Designing a nanobody against a CsgD family regulator

The target was a DNA-binding transcriptional regulator of the CsgD family from Pseudonocardiaceae, possibly just one domain of it.

Target sequence: MTDTYVVLAKRWKRGWELHVEGVGVTQANTLSKAEAVAREYIAFALDLEDENSFEVDVVPQLDAKLAEQVRSARADVRDAERRQREAAAKQREVAKKLGTSGLSGREIAAVLGLTPQRVSQLIGGSARK

The binder was a nanobody, numbered here sequentially rather than by an antibody scheme.

Starting sequence: QVQLVESGGSLVQPGGSLRLSCAASGRTSSIYAMGWFRQAPGKEREFVAAILWRSGITNYADSAKGRFTLSRDNTKNTVYLQMNSLKPDDTAVYYCAALGGYGYYDDPSGYNYWGQGTQVTVSS

Backbone model:
Amino acid sequence: MTDTYVVLAKRWKRGWELHVEGVGVTQANTLSKAEAVAREYIAFALDLEDENSFEVDVVPQLDAKLAEQVRSARADVRDAERRQREAAAKQREVAKKLGTSGLSGREIAAVLGLTPQRVSQLIGGSARK
Amino acid sequence: QVQLVESGGSLVQPGGSLRLSCAASGRTSSIYAMGWFRQAPGKEREFVAAILWRSGITNYADSAKGRFTLSRDNTKNTVYLQMNSLKPDDTAVYYCAALGGYGYYDDPSGYNYWGQGTQVTVSS
């Protein structure tokens, strides 16, 4: 598991204040620099040798309603990706069981609603070998 | 304990160029950022440019943007301020400083270590 540092980026007259939870405060001229600046600040403040051993999540300060919409949208994307990976794993397991039961790749495709090419990818797949 | 030594200040004509150096010694592992500040007679010390020690990310005051370039030696411990298209308004004592803790890179009150200053004069 990798630690994640949440950085609240507050707009101010000279750019962005970067408030790093549990660590401290630094600044960046532009929001596009914020992650890199925060990463270096965290490594320096905590005396960490590997700046890539942790994650940085920069969250711009927005009004409360918009900020919640942004957080919700990002969470939904992450959940969808996780669910997609889980569904693919389930398809792979079922395709293998159907093959063991004697169904051809074409029959497996018909049962699962997939193309024969997709079934070949699932059961003939790569990384396991 | 960090010691900073500036060099390169000189008299130049308007439109000219000059390169300032700042050599850091001592416990340089305690440096988060290096900055250049300047102070003209009768004025407050003002931010010119800063560079984050590890990454080399630079930030410039509006008055320096496009004319000045801050860089760091590959072997570390020395930063350079290349000043091009110099104007009489750039006349000042230029100070190198190191930020070693909590503070903003453009706020001189947060800097822990300072050099002695080097005079830059732009005059026709």

The site on the target included a strand (V25 to A28), a helical face carrying V37, E40, Y41 and F44, and loop residues such as W12, R14, N29 and E51. All structures and binding changes below were predicted by a model, not measured. Each trial mutated the reference, the best design up to that point.

Trial 1 made G100→E, Y104→P, D106→S and N112→Q in the binder's CDR3. Y104 had packed on target W12, V25 and Q27 and hydrogen-bonded to E17, while D106 formed a salt bridge with target R14. G100 grazed target F44, and N112 had no steady contact. Against the reference, the mutations were predicted to leave a far poorer binder. The model could not place it confidently, perhaps because an aromatic ring and a charge pair were lost together.

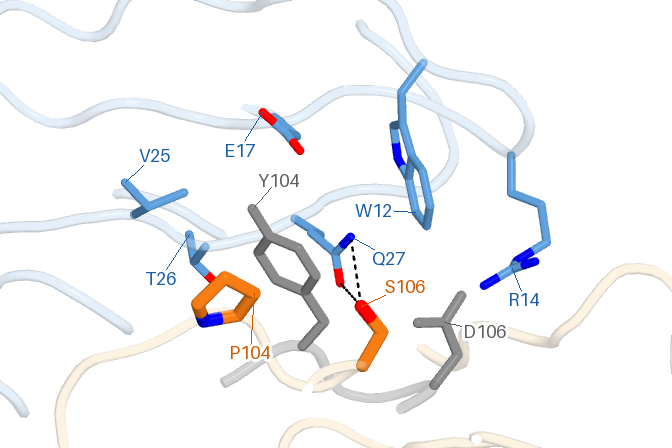
Binder Y104→P and D106→S near target W12, R14, E17 and Q27, with old side chains gray, new ones orange and target residues blue. The close-ups each come from a single predicted structure, whose polar contacts are dashed; the discussion ignores those that don't recur across predictions.

Trial 2 combined Y32→D, R54→S and Y104→P. Besides Y104, this replaced binder Y32, which lay against target E40, Y41 and F44 and hydrogen-bonded to T26, and binder R54, which contacted E40 and paired with E51. With these in place, the binder appeared to fall far short of the reference, and no reliable pose emerged. All three CDRs had given up contacts, so no single mutation could be blamed.

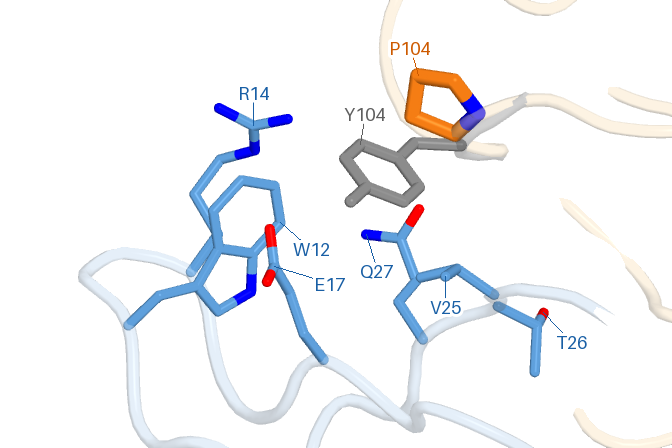
Binder Y104→P, laid onto the reference pose, near target W12, E17, V25 and Q27.

Trial 3 made G101→D, at a CDR3 glycine that only brushed target F44. The modelled complex strengthened, and this variant became the reference. The aspartate had no steady contact itself, but binder G103 gained a backbone hydrogen bond to target T26, and binder Y105 and D106 added hydrogen bonds to Q27, although Y104 stopped packing there. Replacing a flexible glycine may have settled the loop against the target's strand.

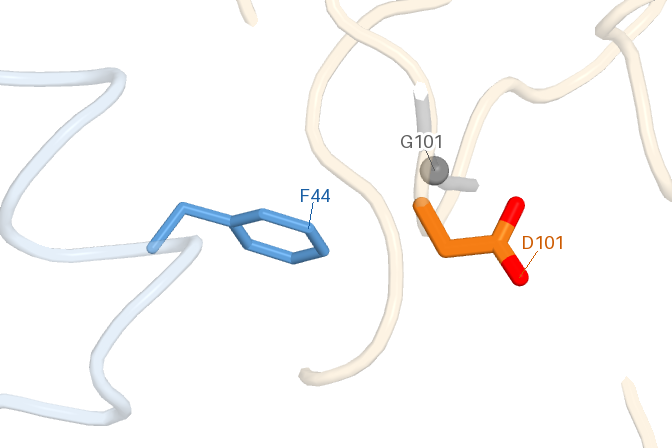
Binder G101→D beside target F44.

Trial 4 made G100→E, Y102→R, Y104→P and D106→S. Binder G100 and Y102 had little or no contact, whereas Y104 still lay on target W12 and D106 paired with R14. Scoring suggested far poorer binding, with no confident placement. As in trial 1, losing both ring and salt bridge was a possible cause.

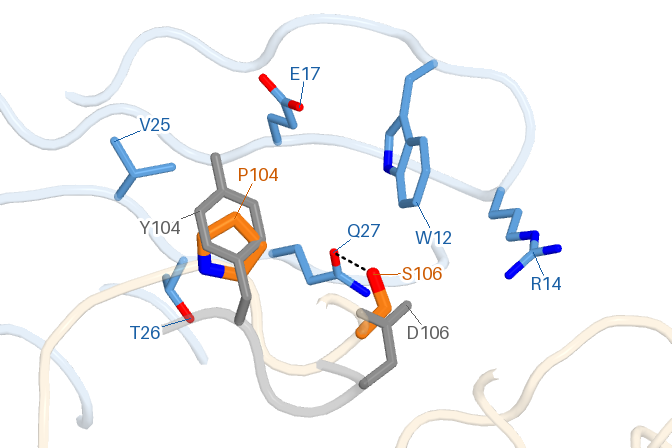
Binder Y104→P and D106→S near target W12, R14, E17 and Q27.

Trial 5 made L52→R, R54→S, D101→L and Y104→P. Binder L52 had packed on target V37 and E40, R54 had paired with E51, and Y104 lay on W12, while D101 had no steady partner. The predicted result was much weaker binding, and the pose was uncertain. Putting a charge beside hydrophobic V37 while removing a salt bridge and the helpful aspartate offered several possible reasons.

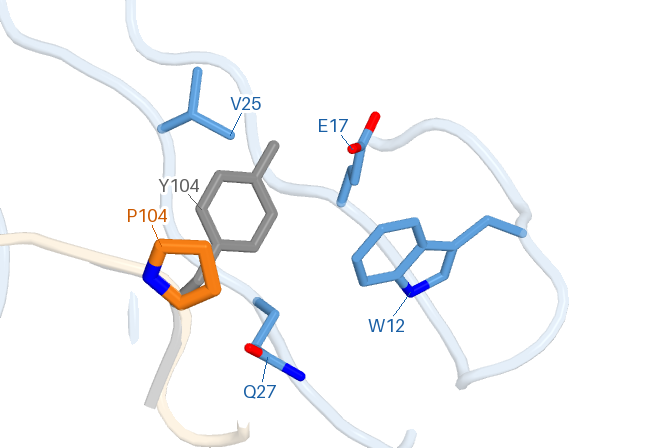
Binder Y104→P, laid onto the reference pose, near target W12, E17, V25 and Q27.

Trial 6 made I31→W, W53→N, Y102→G and G103→S. Binder I31 skimmed target F44, W53 and G103 made backbone hydrogen bonds to target E40 and T26 respectively, and Y102 had no steady contact. According to the model, the set likely enhanced binding, and all four mutations were carried forward. Binder S103 kept the bond to T26, added one to the backbone of target V25, and packed on T26 and Y41. N53 retained its backbone bond, and W31 and G102 only grazed F44. Binder Y105 also gained a hydrogen bond to target N29. The small hydroxyl side chain at 103 seemed to suit the strand's edge, though it was not tested alone.

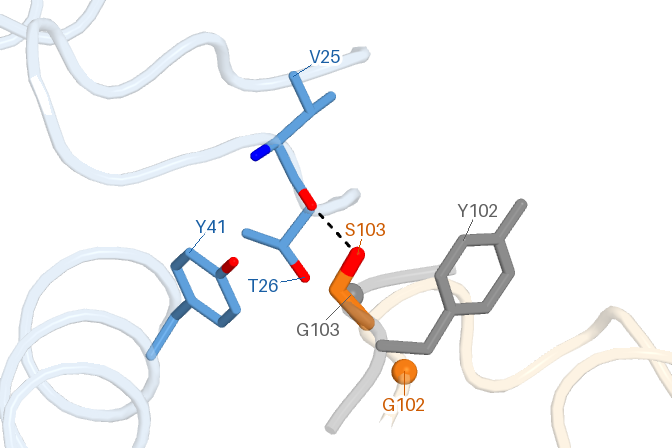
Binder G103→S and Y102→G near target V25, T26 and Y41.

Trial 7 made Y32→T, R54→L, S55→R and S103→G. Binder Y32 and S103 had both contacted target T26 and Y41, S55 hydrogen-bonded to E40, and R54 reached the backbone of target L48 and E49. The variant was predicted to be a far poorer binder than the reference and had no dependable pose. Leucine cannot make arginine's side-chain hydrogen bonds, and an arginine at 55 may have been too long for serine's place, even beside an acid.

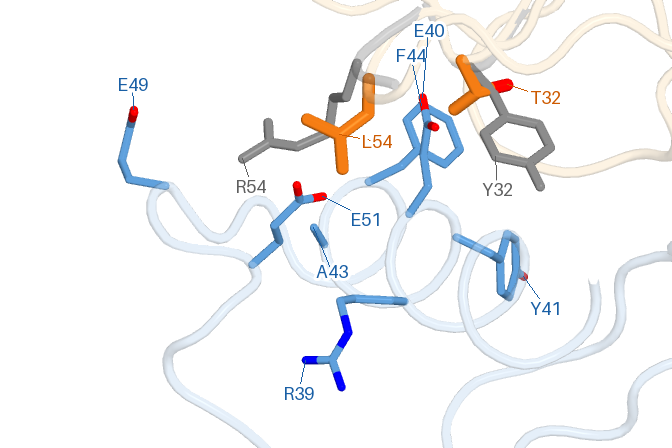
Binder R54→L and Y32→T, laid onto the reference pose, near target E40, Y41, F44 and E51.

Trial 8 made S30→Y, R54→E and G102→V. Binder S30 and G102 had only fleeting contact with target F44, while R54 sat among target E40, E49 and E51. With these mutations, the binder appeared to underperform the reference badly and could not be placed with confidence. Reversing a charge within an acidic patch probably caused repulsion, though the two bulkier replacements could have contributed.

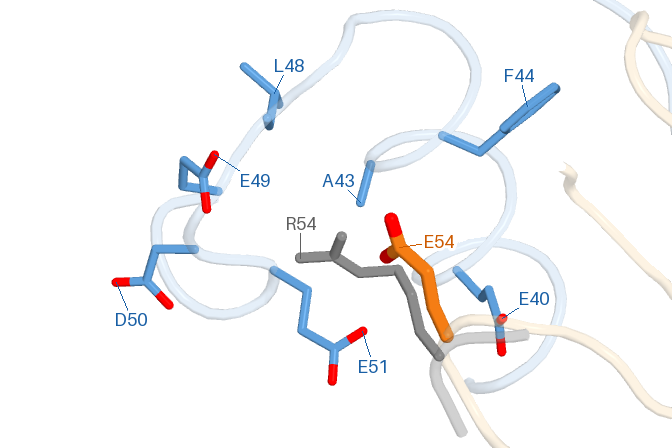
Binder R54→E, laid onto the reference pose, near target E40, E49, D50 and E51.

Trial 9 made S103→G, Y104→P and D106→S, replacing the binder residues that contacted target V25 and Y41, W12 and E17, and R14, respectively. The computed complex weakened, though it kept a pose. Binder G103 retained the backbone bond to target T26, P104 packed on V25 and Q27, and S106 hydrogen-bonded to Q27. These strand contacts apparently did not make up for the lost salt bridge and the contacts of the old serine and tyrosine.

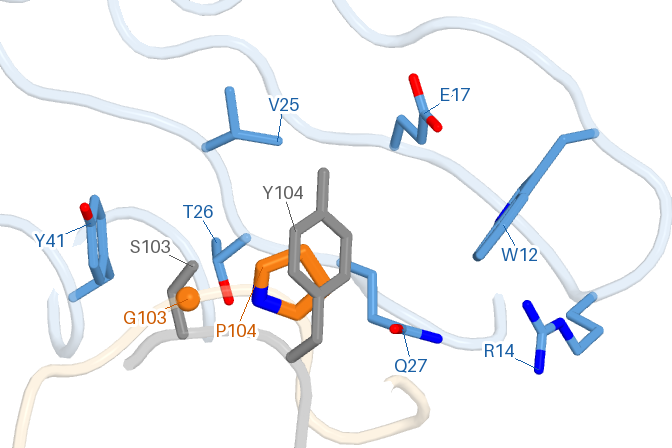
Binder Y104→P and S103→G near target W12, E17, V25, Q27 and Y41.

Trial 10 made N53→D, T58→S, G100→P and Y105→W. Binder N53 and T58 had made backbone bonds to target E40 and K33, G100 grazed F44, and Y105 contacted Q27 and hydrogen-bonded to N29. Scoring suggested poorer binding. The backbone bonds survived and binder W105 spread over target Q27, A28 and N29, but both it and binder N59 now lacked a hydrogen bond to N29. Broader packing may not have repaid those losses, and D53 brought a negative charge near target E40.

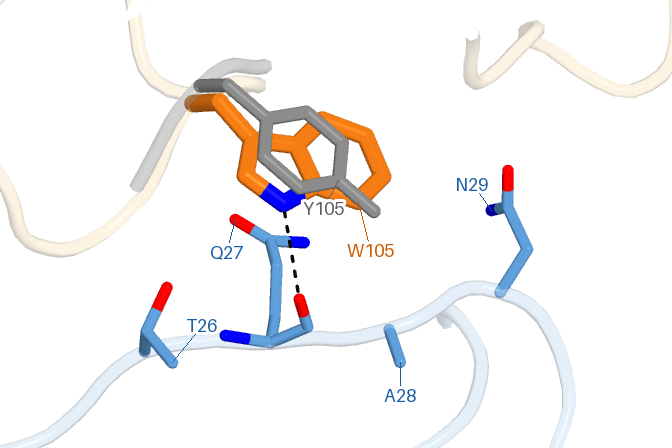
Binder Y105→W beside target Q27, A28 and N29.

Trial 11 made Y104→P alone, replacing the tyrosine that packed on target W12 and Q27 and hydrogen-bonded to E17. It produced much weaker predicted binding, with no trustworthy pose. Proline lacks the ring and hydroxyl and also restricts the backbone, which this version of the binder apparently could not accommodate.

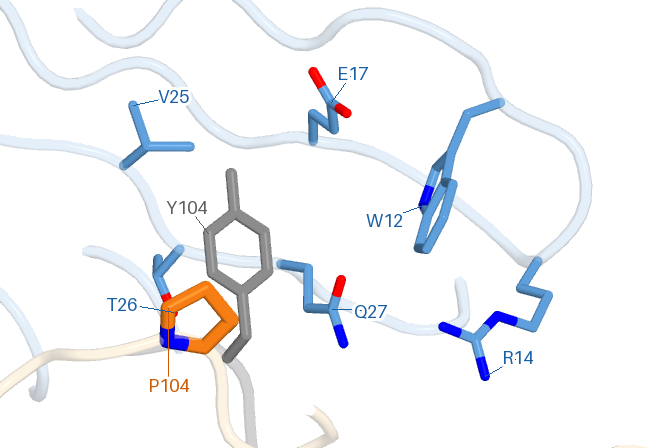
Binder Y104→P near target W12, R14, E17 and Q27.

Trial 12 made W31→I, N59→Y and Y104→P. Binder W31 had brushed target F44, N59 hydrogen-bonded to target N29, and Y104 contacted W12, E17 and Q27. The model indicated that binding likely improved, and the variant became the reference. Binder Y59 packed on target A28 and N29 and hydrogen-bonded to the backbone of Q27, while I31 and P104 made only marginal contact. Binder Y105 now packed on target W12 and R14, and G102 gained a backbone bond to Q27, although binder T58 lost its bond to target K33.

The proline that had been so costly alone was thus acceptable in this company. Plausibly Y59 secured the strand while Y105 took over at target W12, but no variant isolated N59→Y.

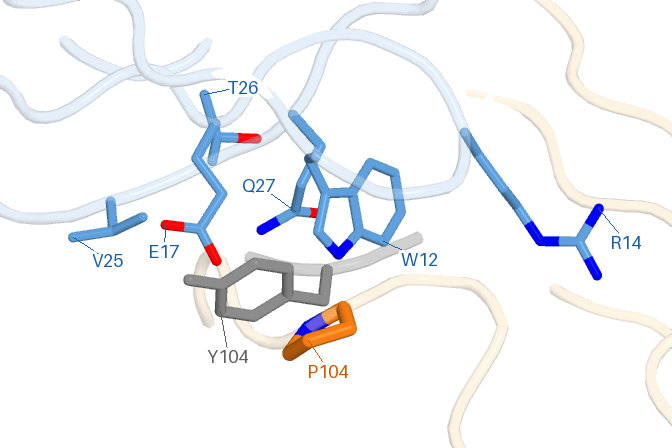
Binder Y104→P near target W12, R14, V25 and Q27.

Trial 13 made I31→E, Y32→F, R54→H and G102→L. Binder I31 grazed target F44, Y32 hydrogen-bonded to T26, R54 paired with E51, and G102 bonded through its backbone to Q27. The mutations were predicted to leave a far poorer binder, without a confident pose. Even the conservative-looking changes removed useful chemistry, since phenylalanine has no hydroxyl and histidine is shorter than arginine and mostly uncharged. Their separate costs remained unknown.

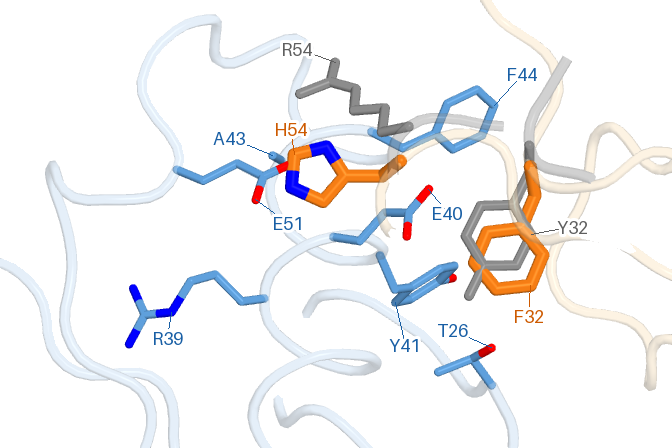
Binder Y32→F and R54→H, laid onto the reference pose, near target T26, E40, F44 and E51.

Trial 14 made L52→N, at the CDR2 leucine that packed on target V37 and E40. The binder appeared to fall far below the reference, and the model found no convincing pose. Asparagine is close to leucine in size but polar, so this position probably needed a hydrophobic surface against V37, which also fitted the result with arginine in trial 5.

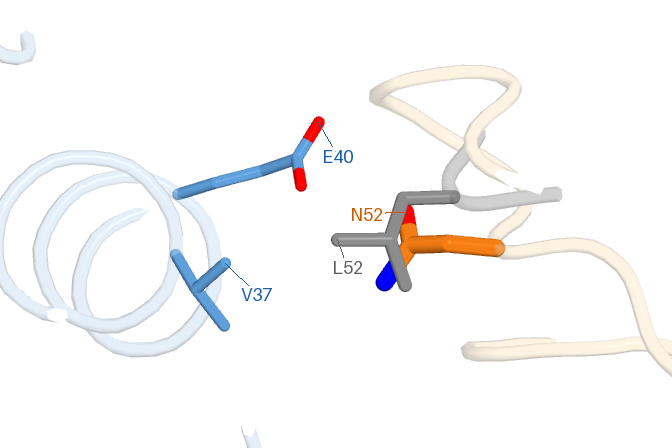
Binder L52→N beside target V37 and E40.

Trial 15 made A33→I, at a binder CDR1 position with no steady target contact. The modelled complex strengthened, and the mutation was kept. The isoleucine had no steady contact either, so the contacts did not explain the gain.

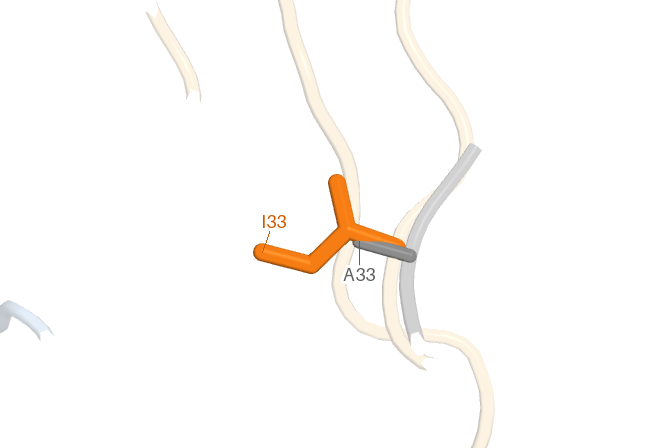
Binder A33→I, with no target residue close enough to be drawn.

That variant was the best overall, with a confidently modelled interface and far better predicted binding than the start. It carried A33→I, W53→N, N59→Y, G101→D, Y102→G, G103→S and Y104→P.

Final sequence: QVQLVESGGSLVQPGGSLRLSCAASGRTSSIYIMGWFRQAPGKEREFVAAILNRSGITYYADSAKGRFTLSRDNTKNTVYLQMNSLKPDDTAVYYCAALGDGSPYDDPSGYNYWGQGTQVTVSS

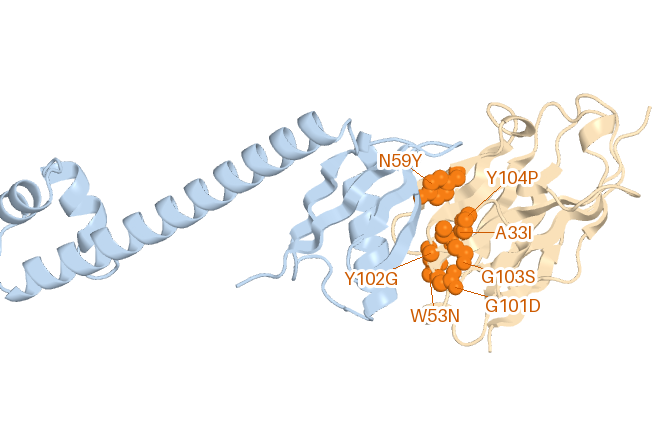
The final complex, with the target pale blue, the binder pale orange and side chains that differ from the start as orange spheres.

Along the target's helix, the predictions favored a hydrophobic residue at binder 52 against V37, with binder I57 alongside, and a small hydrogen-bond donor at binder 55 for E40. They favored arginine at binder 54 for the acidic patch around target E51, and tyrosine at binder 32, with its ring on target Y41 and F44 and a hydrogen bond to T26. Every variant that replaced R54 or Y32 fared far worse in the model, though always with other mutations present.

At the target's strand and adjoining loops, the predictions favored tyrosine at binder 59 over A28 and N29, a backbone bond from binder G102 to Q27, an aromatic ring on W12 (from binder 104 or 105), and aspartate at binder 106 for K13 and R14. Binder D101 and I33 helped without steady contact. The predictions argued against a polar residue at binder 52, an acid at 54, and removing the ring from target W12 without another to take its place.